# Side-chain changes in an antibody Fv against a YokE-like PH domain

The binder covered a surface of the YokE-like PH domain-containing protein from Bacillaceae where a largely hydrophobic strand lay between helices bearing both nonpolar and charged residues. All structures, and every verdict on whether binding rose, fell or held, were computed rather than measured.

Target sequence: MGQRRDLKELSMYLEEDERIFLYVQSKLDERNGILGVTQNRILFTHKPLMKPAYLDTTSYDSIDYILYTEGTGEGELSIHMNNGDIKYVTSHRLIHLKGVSDIVRMFVNNHQRDLLFRNTFNRKQLLE

Starting Fv: VH: EVQLVQSGAEVKKPGSSVKVSCKASGYTFSDYAISWVRQAPGQGLEWMGEIHELLGTTYYAQKFQGRVTITADESTSTAYMELSSLRSEDTAVYYCARNLEGFPLILEYWGQGTLVTVSS VL: NFMLTQPHSVSESPGKTVTISCTRSSGSIDDDYIQWYQQRPGSAPTTVIYRDSERPSGVPDRFSGSIDSSSNSASLTISGLKTEDEADYYCQSIDVDLFSAVFGGGTKLTVL

The two are predicted to dock like this:
Amino acid sequence: MGQRRDLKELSMYLEEDERIFLYVQSKLDERNGILGVTQNRILFTHKPLMKPAYLDTTSYDSIDYILYTEGTGEGELSIHMNNGDIKYVTSHRLIHLKGVSDIVRMFVNNHQRDLLFRNTFNRKQLLE
Amino acid sequence: EVQLVQSGAEVKKPGSSVKVSCKASGYTFSDYAISWVRQAPGQGLEWMGEIHELLGTTYYAQKFQGRVTITADESTSTAYMELSSLRSEDTAVYYCARNLEGFPLILEYWGQGTLVTVSS
Amino acid sequence: NFMLTQPHSVSESPGKTVTISCTRSSGSIDDDYIQWYQQRPGSAPTTVIYRDSERPSGVPDRFSGSIDSSSNSASLTISGLKTEDEADYYCQSIDVDLFSAVFGGGTKLTVL
């Protein structure tokens, strides 16, 4: 019931060209909701029946690295931010959360490579 | 038991349109994406697009953008694919498939297929 | 942006093991999950492997999927071959830039 509201809410925050590659029922820092992974960011939404939606977004350029661990029946993804903060995502959907870890790591790595390429190219243009 | 039952075979003339239906049962229809995949005679598989009713998202493969329209009706648990401006190379079997929960672009269950023949 | 290349055909005797390869032309095979679909003649495809190596319910454990990063390829391995395994097999991955499913050209498995 609440999961369907959370999922419907997730789509309301998508930009025109933004695509969801994976979503999973999860907790973000102990808050229940739906985590979605796009090409640009991680989104987390929770929509209570009678209250405003909760939204958290994490852009890939703000992530230093991620770690994934599994305990008994529950996985944990820790998102280590460039500013030193850590966000914790947990889920009983182990296969889905492992999928999140894999695809987020890919997007973070690709974004860091793209940023490095642009900074190198821009420096050359400035010196010319 | 998840089942996807498609509409029957169609014969169409070039320049016309076809609309294929895919009726789902055995699950909550709006919770999963439905993809459309076609297969020309003797050829491989080609993804056309998908719809996720609850998310309100519809995506199309670049090749079909502008010619394909994918819709769904939650009240009848039915997805539709309409292909316009038909040409002879659109002759194919058209499949619907339900995506794996939470994983767009991963296909879990398939419909039986609908043969669409485009001839003059 | 990339292609998945499969052999056109493979054959093997009942009871033996066969491996069908799926090679990615550009970018890394590790970038996205690989699915495998079985299509018997005149029938709709069925999913036999998703997410590189996972079997849907009802798929026998003699079907297995694997990734070889060094050859930039995925493989479907079928052990204890049965005559009912005779089918076309397609690998599939995801093009994240185009948000599209990309299929290999298919492999016809003949069980002699």
């Amino acid at each position: 019931m609440g999961q369907r509201r959370d999922l419907k809410e997730l789509s309301m925050y998508l930009e025109e060209d933004e695509r969801i590659f994976l979503y999973v029922q999860s907790k973000l820092d102990e808050r229940n909701g739906i985590l979605g992974v796009t090409q640009n960011r991680i989104l987390f939404t929770h929509k209570p029946l009678m209250k405003p939606a909760y939204l958290d977004t994490t852009s890939y350029d703000s992530i230093d690295y991620i770690l994934y661990t599994e305990g008994t029946g529950e996985g944990e993804l820790s998102i280590h931010m460039n500013n030193g903060d850590i966000k914790y995502v947990t889920s009983h959907r182990l296969i889905h959360l492992k999928g999140v870890s894999d695809i987020v790591r890919m997007f973070v790595n690709n974004h860091q490579r793209d940023l490095l390429f642009r900074n190198t190219f821009n420096r050359k243009q400035l010196l010319e | 038991e998840v089942q996807l039952v498609q509409s029957g075979a169609e014969v169409k003339k070039p320049g016309s349109s076809v609309k294929v239906s895919c009726k789902a049962s055995g699950y909550t229809f709006s919770d999963y994406a439905i993809s459309w995949v076609r297969q020309a005679p003797g050829q491989g598989l080609e993804w056309m697009g998908e719809i996720h009713e609850l998310l309100g998202t519809t995506y199309y493969a670049q090749k079909f953008q502008g010619r394909v329209t994918i819709t769904a009706d939650e009240s009848t648990s039915t997805a539709y694919m309409e292909l316009s401006s038909l040409r002879s190379e659109d002759t194919a079997v058209y499949y619907c498939a339900r995506n794996l929960e939470g994983f767009p672009l991963i296909l879990e269950y398939w419909g039986q297929g609908t043969l669409v023949t485009v001839s003059s | 942006n990339f292609m998945l290349t499969q052999p056109h055909s493979v054959s093997e005797s009942p009871g033996k093991t066969v491996t069908i390869s799926c090679t990615r032309s550009s970018g890394s095979i590790d970038d996205d999950y690989i699915q495998w679909y079985q299509q018997r003649p005149g029938s709709a495809p069925t999913t036999v492997i998703y997410r590189d190596s996972e079997r849907p319910s009802g798929v026998p454990d003699r079907f297995s999927g694997s990734i070889d990063s060094s050859s930039n390829s995925a493989s479907l391995t079928i052990s204890g071959l049965k005559t009912e395994d005779e089918a076309d097999y397609y690998c599939q991955s995801i093009d994240v830039d185009l948000f599209s499913a990309v299929f290999g050209g298919g492999t016809k498995l003949t069980v002699l």

Binder residues are marked HC (heavy chain) or LC (light chain), and unmarked residues belong to the target. Numbering is sequential along each chain. Each candidate was made from and compared with the parent, the best design at that point, and only helpful candidates were carried forward.

## HC CDR2 and LC CDR3 around the strand

The first candidate changed L to I at HC position 55, where leucine lay against L7, S11, I20 and Y23 and hydrogen-bonded to S11 through its backbone. This was predicted to be harmful. The complex could not be modelled reliably, but branching near the backbone may have fitted this pocket poorly.

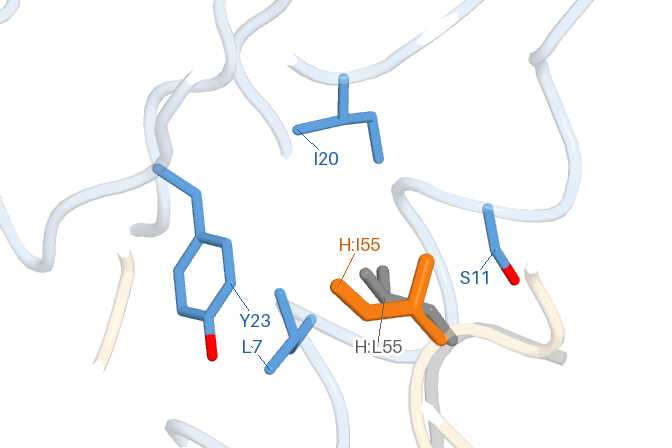
L to I at HC position 55, with the old side chain gray, the new one orange and target L7, S11, I20 and Y23 blue. Here and below, any dashes link polar atoms that lie close in one sampled model; the text goes by what most predictions agree on, which may be fewer bonds.

LC F99 rested on R19 and F21. Changing F to D at this position was predicted to be very harmful. No dependable binding geometry emerged, though a small, charged aspartate presumably could not cover F21 as the ring had.

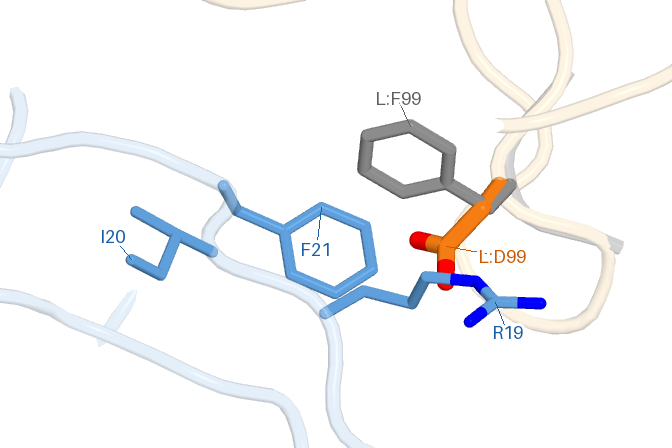
F to D at LC position 99, overlaid on the parent's pose beside target R19, I20 and F21.

The next candidate changed L to V at HC position 54, which touched R4, L7 and K8. The change was predicted to be harmless. Valine kept R4 and L7, and HC H52 gained packing against Y23, suggesting that the K8 contact was dispensable.

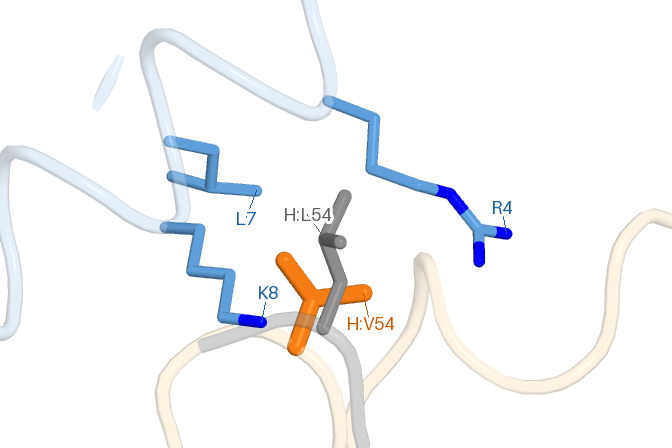
L to V at HC position 54, with target R4, L7 and K8.

Changing V to F at LC position 96, which contacted F21, was predicted to be harmless. The ring reached M106 and F107 as well as F21, while HC L54 lost K8. There was apparently room for bulk here, but no net reward.

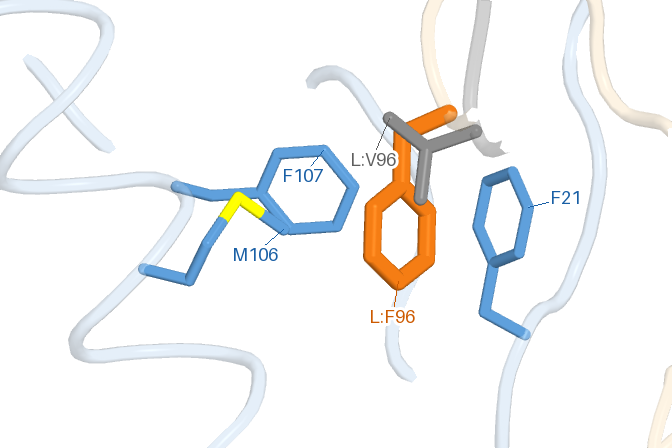
V to F at LC position 96, with target F21, M106 and F107.

Another candidate combined L to I at HC position 55, in the pocket of L7, S11, I20 and Y23, with F to W at LC position 99, over R19 and F21. The pair was predicted to be very harmful and gave no trustworthy model. Because it fared worse than isoleucine alone, tryptophan probably added a penalty, perhaps through its size.

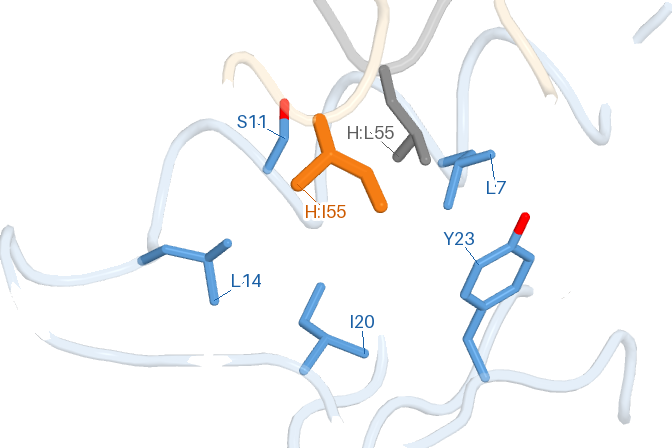
L to I at HC position 55, with target L7, S11, L14, I20 and Y23.

## LC CDR1 and the HC loops along the helices

At LC position 32, where aspartate only grazed M106, D was changed to M. This was predicted to be very helpful, and the candidate became the parent. Methionine settled against M106, and HC H52 gained packing against Y23. A flexible, nonpolar side chain likely suited this hydrophobic helix face better than a carboxylate did.

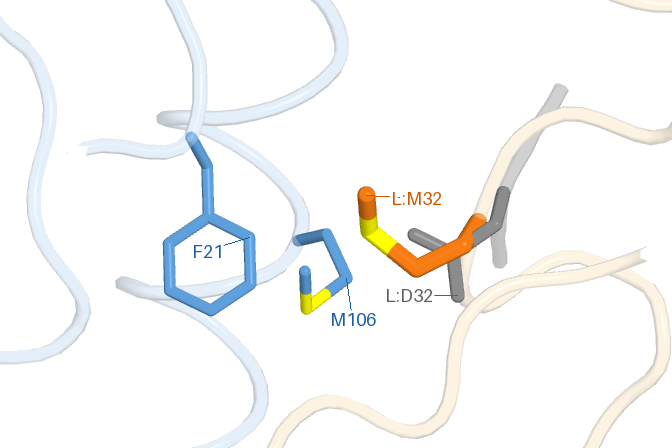
D to M at LC position 32, with target F21 and M106.

Next, L to V at HC position 54, which touched R4, L7 and K8, accompanied F to Y at HC position 103, which touched L22 and H96. Together they were predicted to be helpful, and both entered the parent. Valine gave up K8 and tyrosine kept both contacts, while HC P104 gained I20 and LC Y33 gained M106. Closer packing nearby may explain the gain. Valine had been neutral in the earlier parent, but tyrosine was not tested alone.

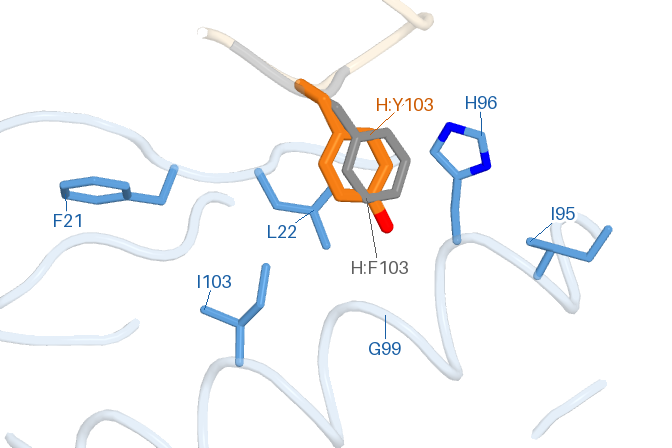
F to Y at HC position 103, with target F21, L22, I95, H96, G99 and I103.

HC E101 formed a salt bridge with R93 and a backbone hydrogen bond to H96, while HC G102 bonded backbone to backbone with Y23. Changing E to P at the former and G to M at the latter was predicted to be very harmful. Proline made no lasting contact, and methionine lay against Y23 and H96 without the backbone bond. Neighbouring loop residues also lost interactions with I20, I95 and D102. The loop probably needed its polar anchors or glycine's flexibility, although the two effects could not be separated.

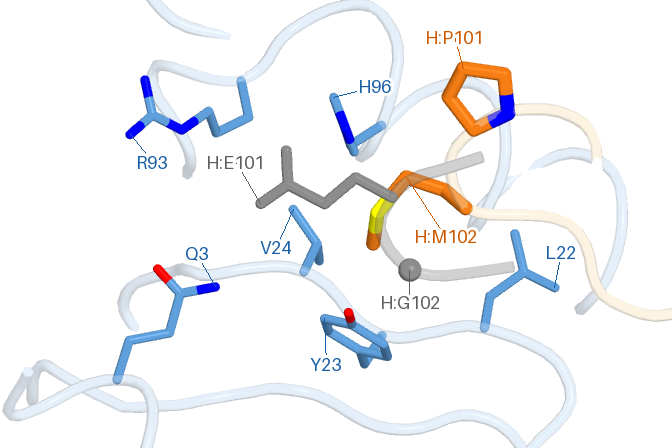
E to P at HC position 101 and G to M at HC position 102, with target L22, Y23, R93 and H96.

One candidate paired L to Y at HC position 55 with D to Y at LC position 30. The leucine contacted L7, I20 and Y23 and bonded to S11, whereas the aspartate merely brushed M106. The combination was predicted to be harmful. HC Y55 touched L7, S11 and I20 but lost Y23 and the hydrogen bond, and HC D31 lost its salt bridge to R4. LC Y30 stayed peripheral, so crowding in the leucine pocket was the likelier, though unproven, cause.

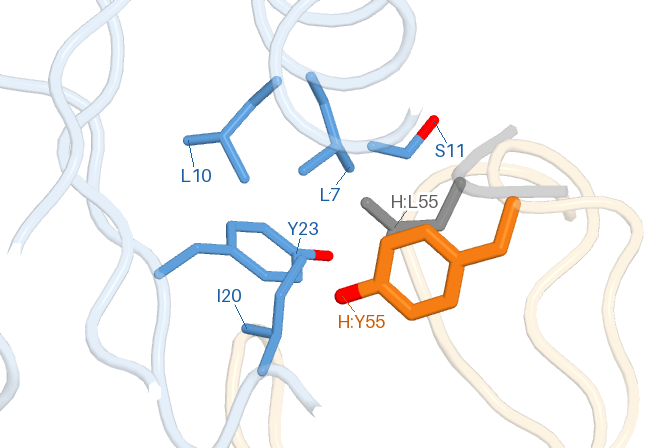
L to Y at HC position 55, with target L7, L10, S11, I20 and Y23.

Y was then changed to F at both HC position 103, against L22 and H96, and LC position 33, which hydrogen-bonded to D102 and lay along D102, I103 and M106. Removing both hydroxyls was predicted to be harmful. HC F103 kept its partners, but LC F33 lost the bond and traded M106 for G99, and HC P104 lost I20. The missing hydrogen bond plausibly contributed.

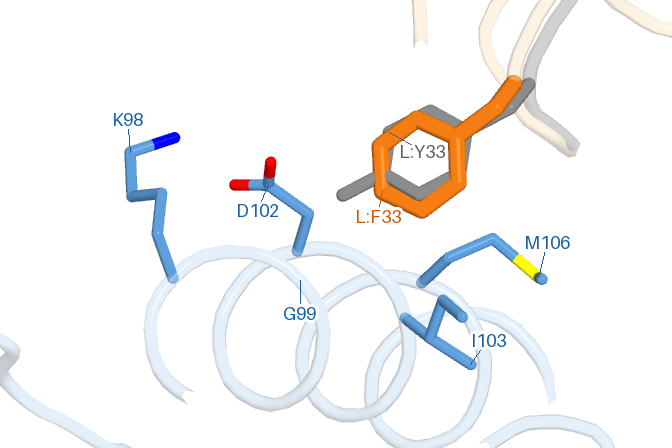
Y to F at LC position 33, with target K98, G99, D102, I103 and M106.

## LC CDR2 near I95, with HC contacts on the strand

H to L at HC position 52 came with R to L at LC position 51. The histidine had packed against and hydrogen-bonded to Y23, and the arginine had touched I95 and bonded to its backbone. This candidate was predicted to be harmless. Both leucines made only glancing contact, and packing shifted elsewhere, with LC D31 gaining M106 and HC V54 losing R4. The contacts did not explain this tolerance.

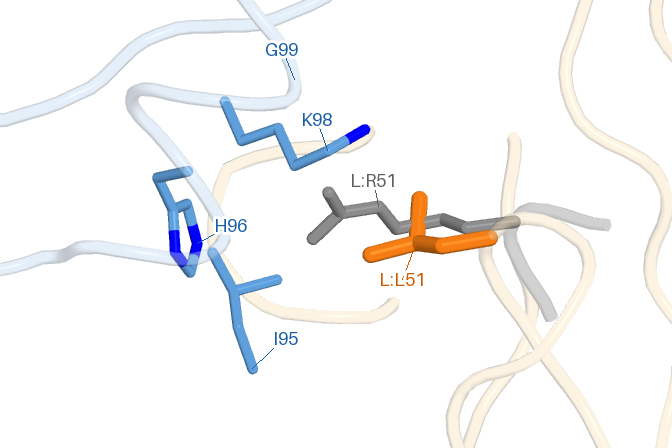
R to L at LC position 51, with target I95, H96, K98 and G99.

Y to F at HC position 103, against L22 and H96, was combined with E to Y at LC position 54, which scarcely reached I95. The pair was predicted to be harmless. Phenylalanine retained both partners, LC Y54 only skimmed K98, and HC P104 lost I20. Unless LC Y54 compensated, the HC Y103 hydroxyl mattered little, which pointed to LC position 33 in the earlier double change to phenylalanine.

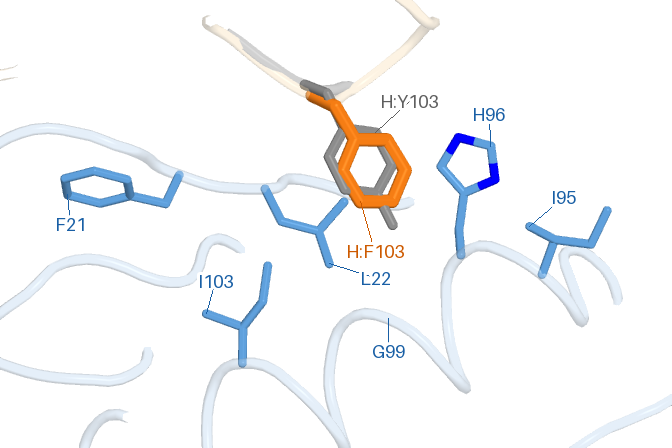
Y to F at HC position 103, with target F21, L22, I95, H96, G99 and I103.

## The CDR3 loops around F21

Changing F to H at LC position 99, whose ring covered R19 and F21, was predicted to be very harmful. Histidine held only R19, while HC P104 lost I20 and LC R51 lost its bond to I95. Together with aspartate and tryptophan, this suggested a need for a nonpolar ring of phenylalanine's size.

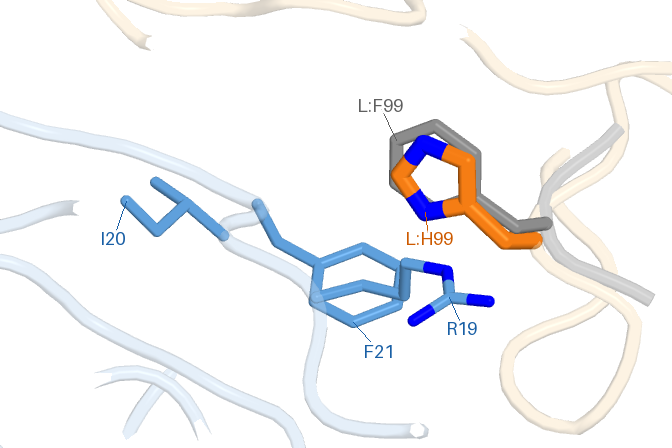
F to H at LC position 99, with target R19, I20 and F21.

At HC position 104, where proline sat against I20 and F21, P was changed to M. The change was predicted to be helpful and was kept. Methionine packed against F21 and Y23 and formed a backbone-to-backbone hydrogen bond with F21. Proline lacks an amide hydrogen, so the gain may have come from a new backbone donor as well as the longer side chain.

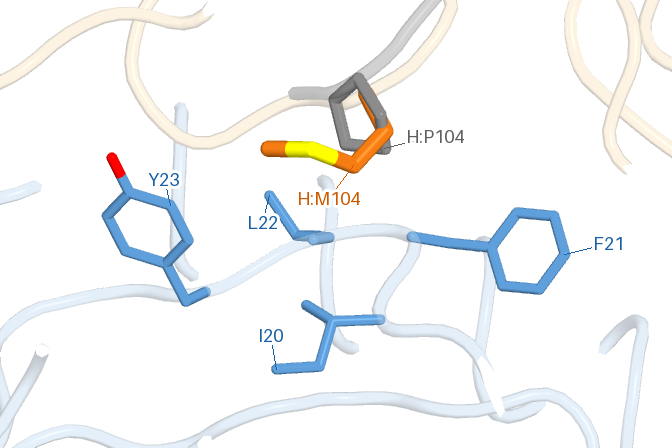
P to M at HC position 104, with target I20, F21, L22 and Y23.

## The whole interface

The best design carried D to M at LC position 32 and, in the HC, L to V at position 54, F to Y at position 103 and P to M at position 104. It was predicted to be far better than the start. In its confidently modelled interface, LC M32 lay against I103 and F107.

Final Fv: VH: EVQLVQSGAEVKKPGSSVKVSCKASGYTFSDYAISWVRQAPGQGLEWMGEIHEVLGTTYYAQKFQGRVTITADESTSTAYMELSSLRSEDTAVYYCARNLEGYMLILEYWGQGTLVTVSS VL: NFMLTQPHSVSESPGKTVTISCTRSSGSIDDMYIQWYQQRPGSAPTTVIYRDSERPSGVPDRFSGSIDSSSNSASLTISGLKTEDEADYYCQSIDVDLFSAVFGGGTKLTVL

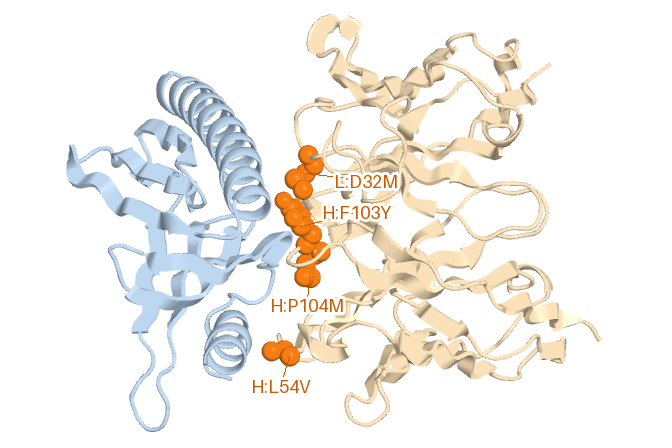
The final complex, with the target pale blue, the binder pale orange and side chains differing from the start as orange spheres.

The predictions favored closely fitted nonpolar side chains: leucine at HC position 55 between L7 and Y23, phenylalanine at LC position 99 over F21, and methionine at both LC position 32 on the helix and HC position 104 on the strand. On evidence from paired changes, they also favored keeping HC E101 at R93, HC G102 against the Y23 backbone and LC Y33 bonded to D102. HC positions 52, 54 and 103 and LC positions 51, 54 and 96 appeared more forgiving. The predictions disfavored polar or oversized residues at LC position 99, β-branched or bulky ones at HC position 55, and changes that cost HC CDR3 its backbone hydrogen bonds.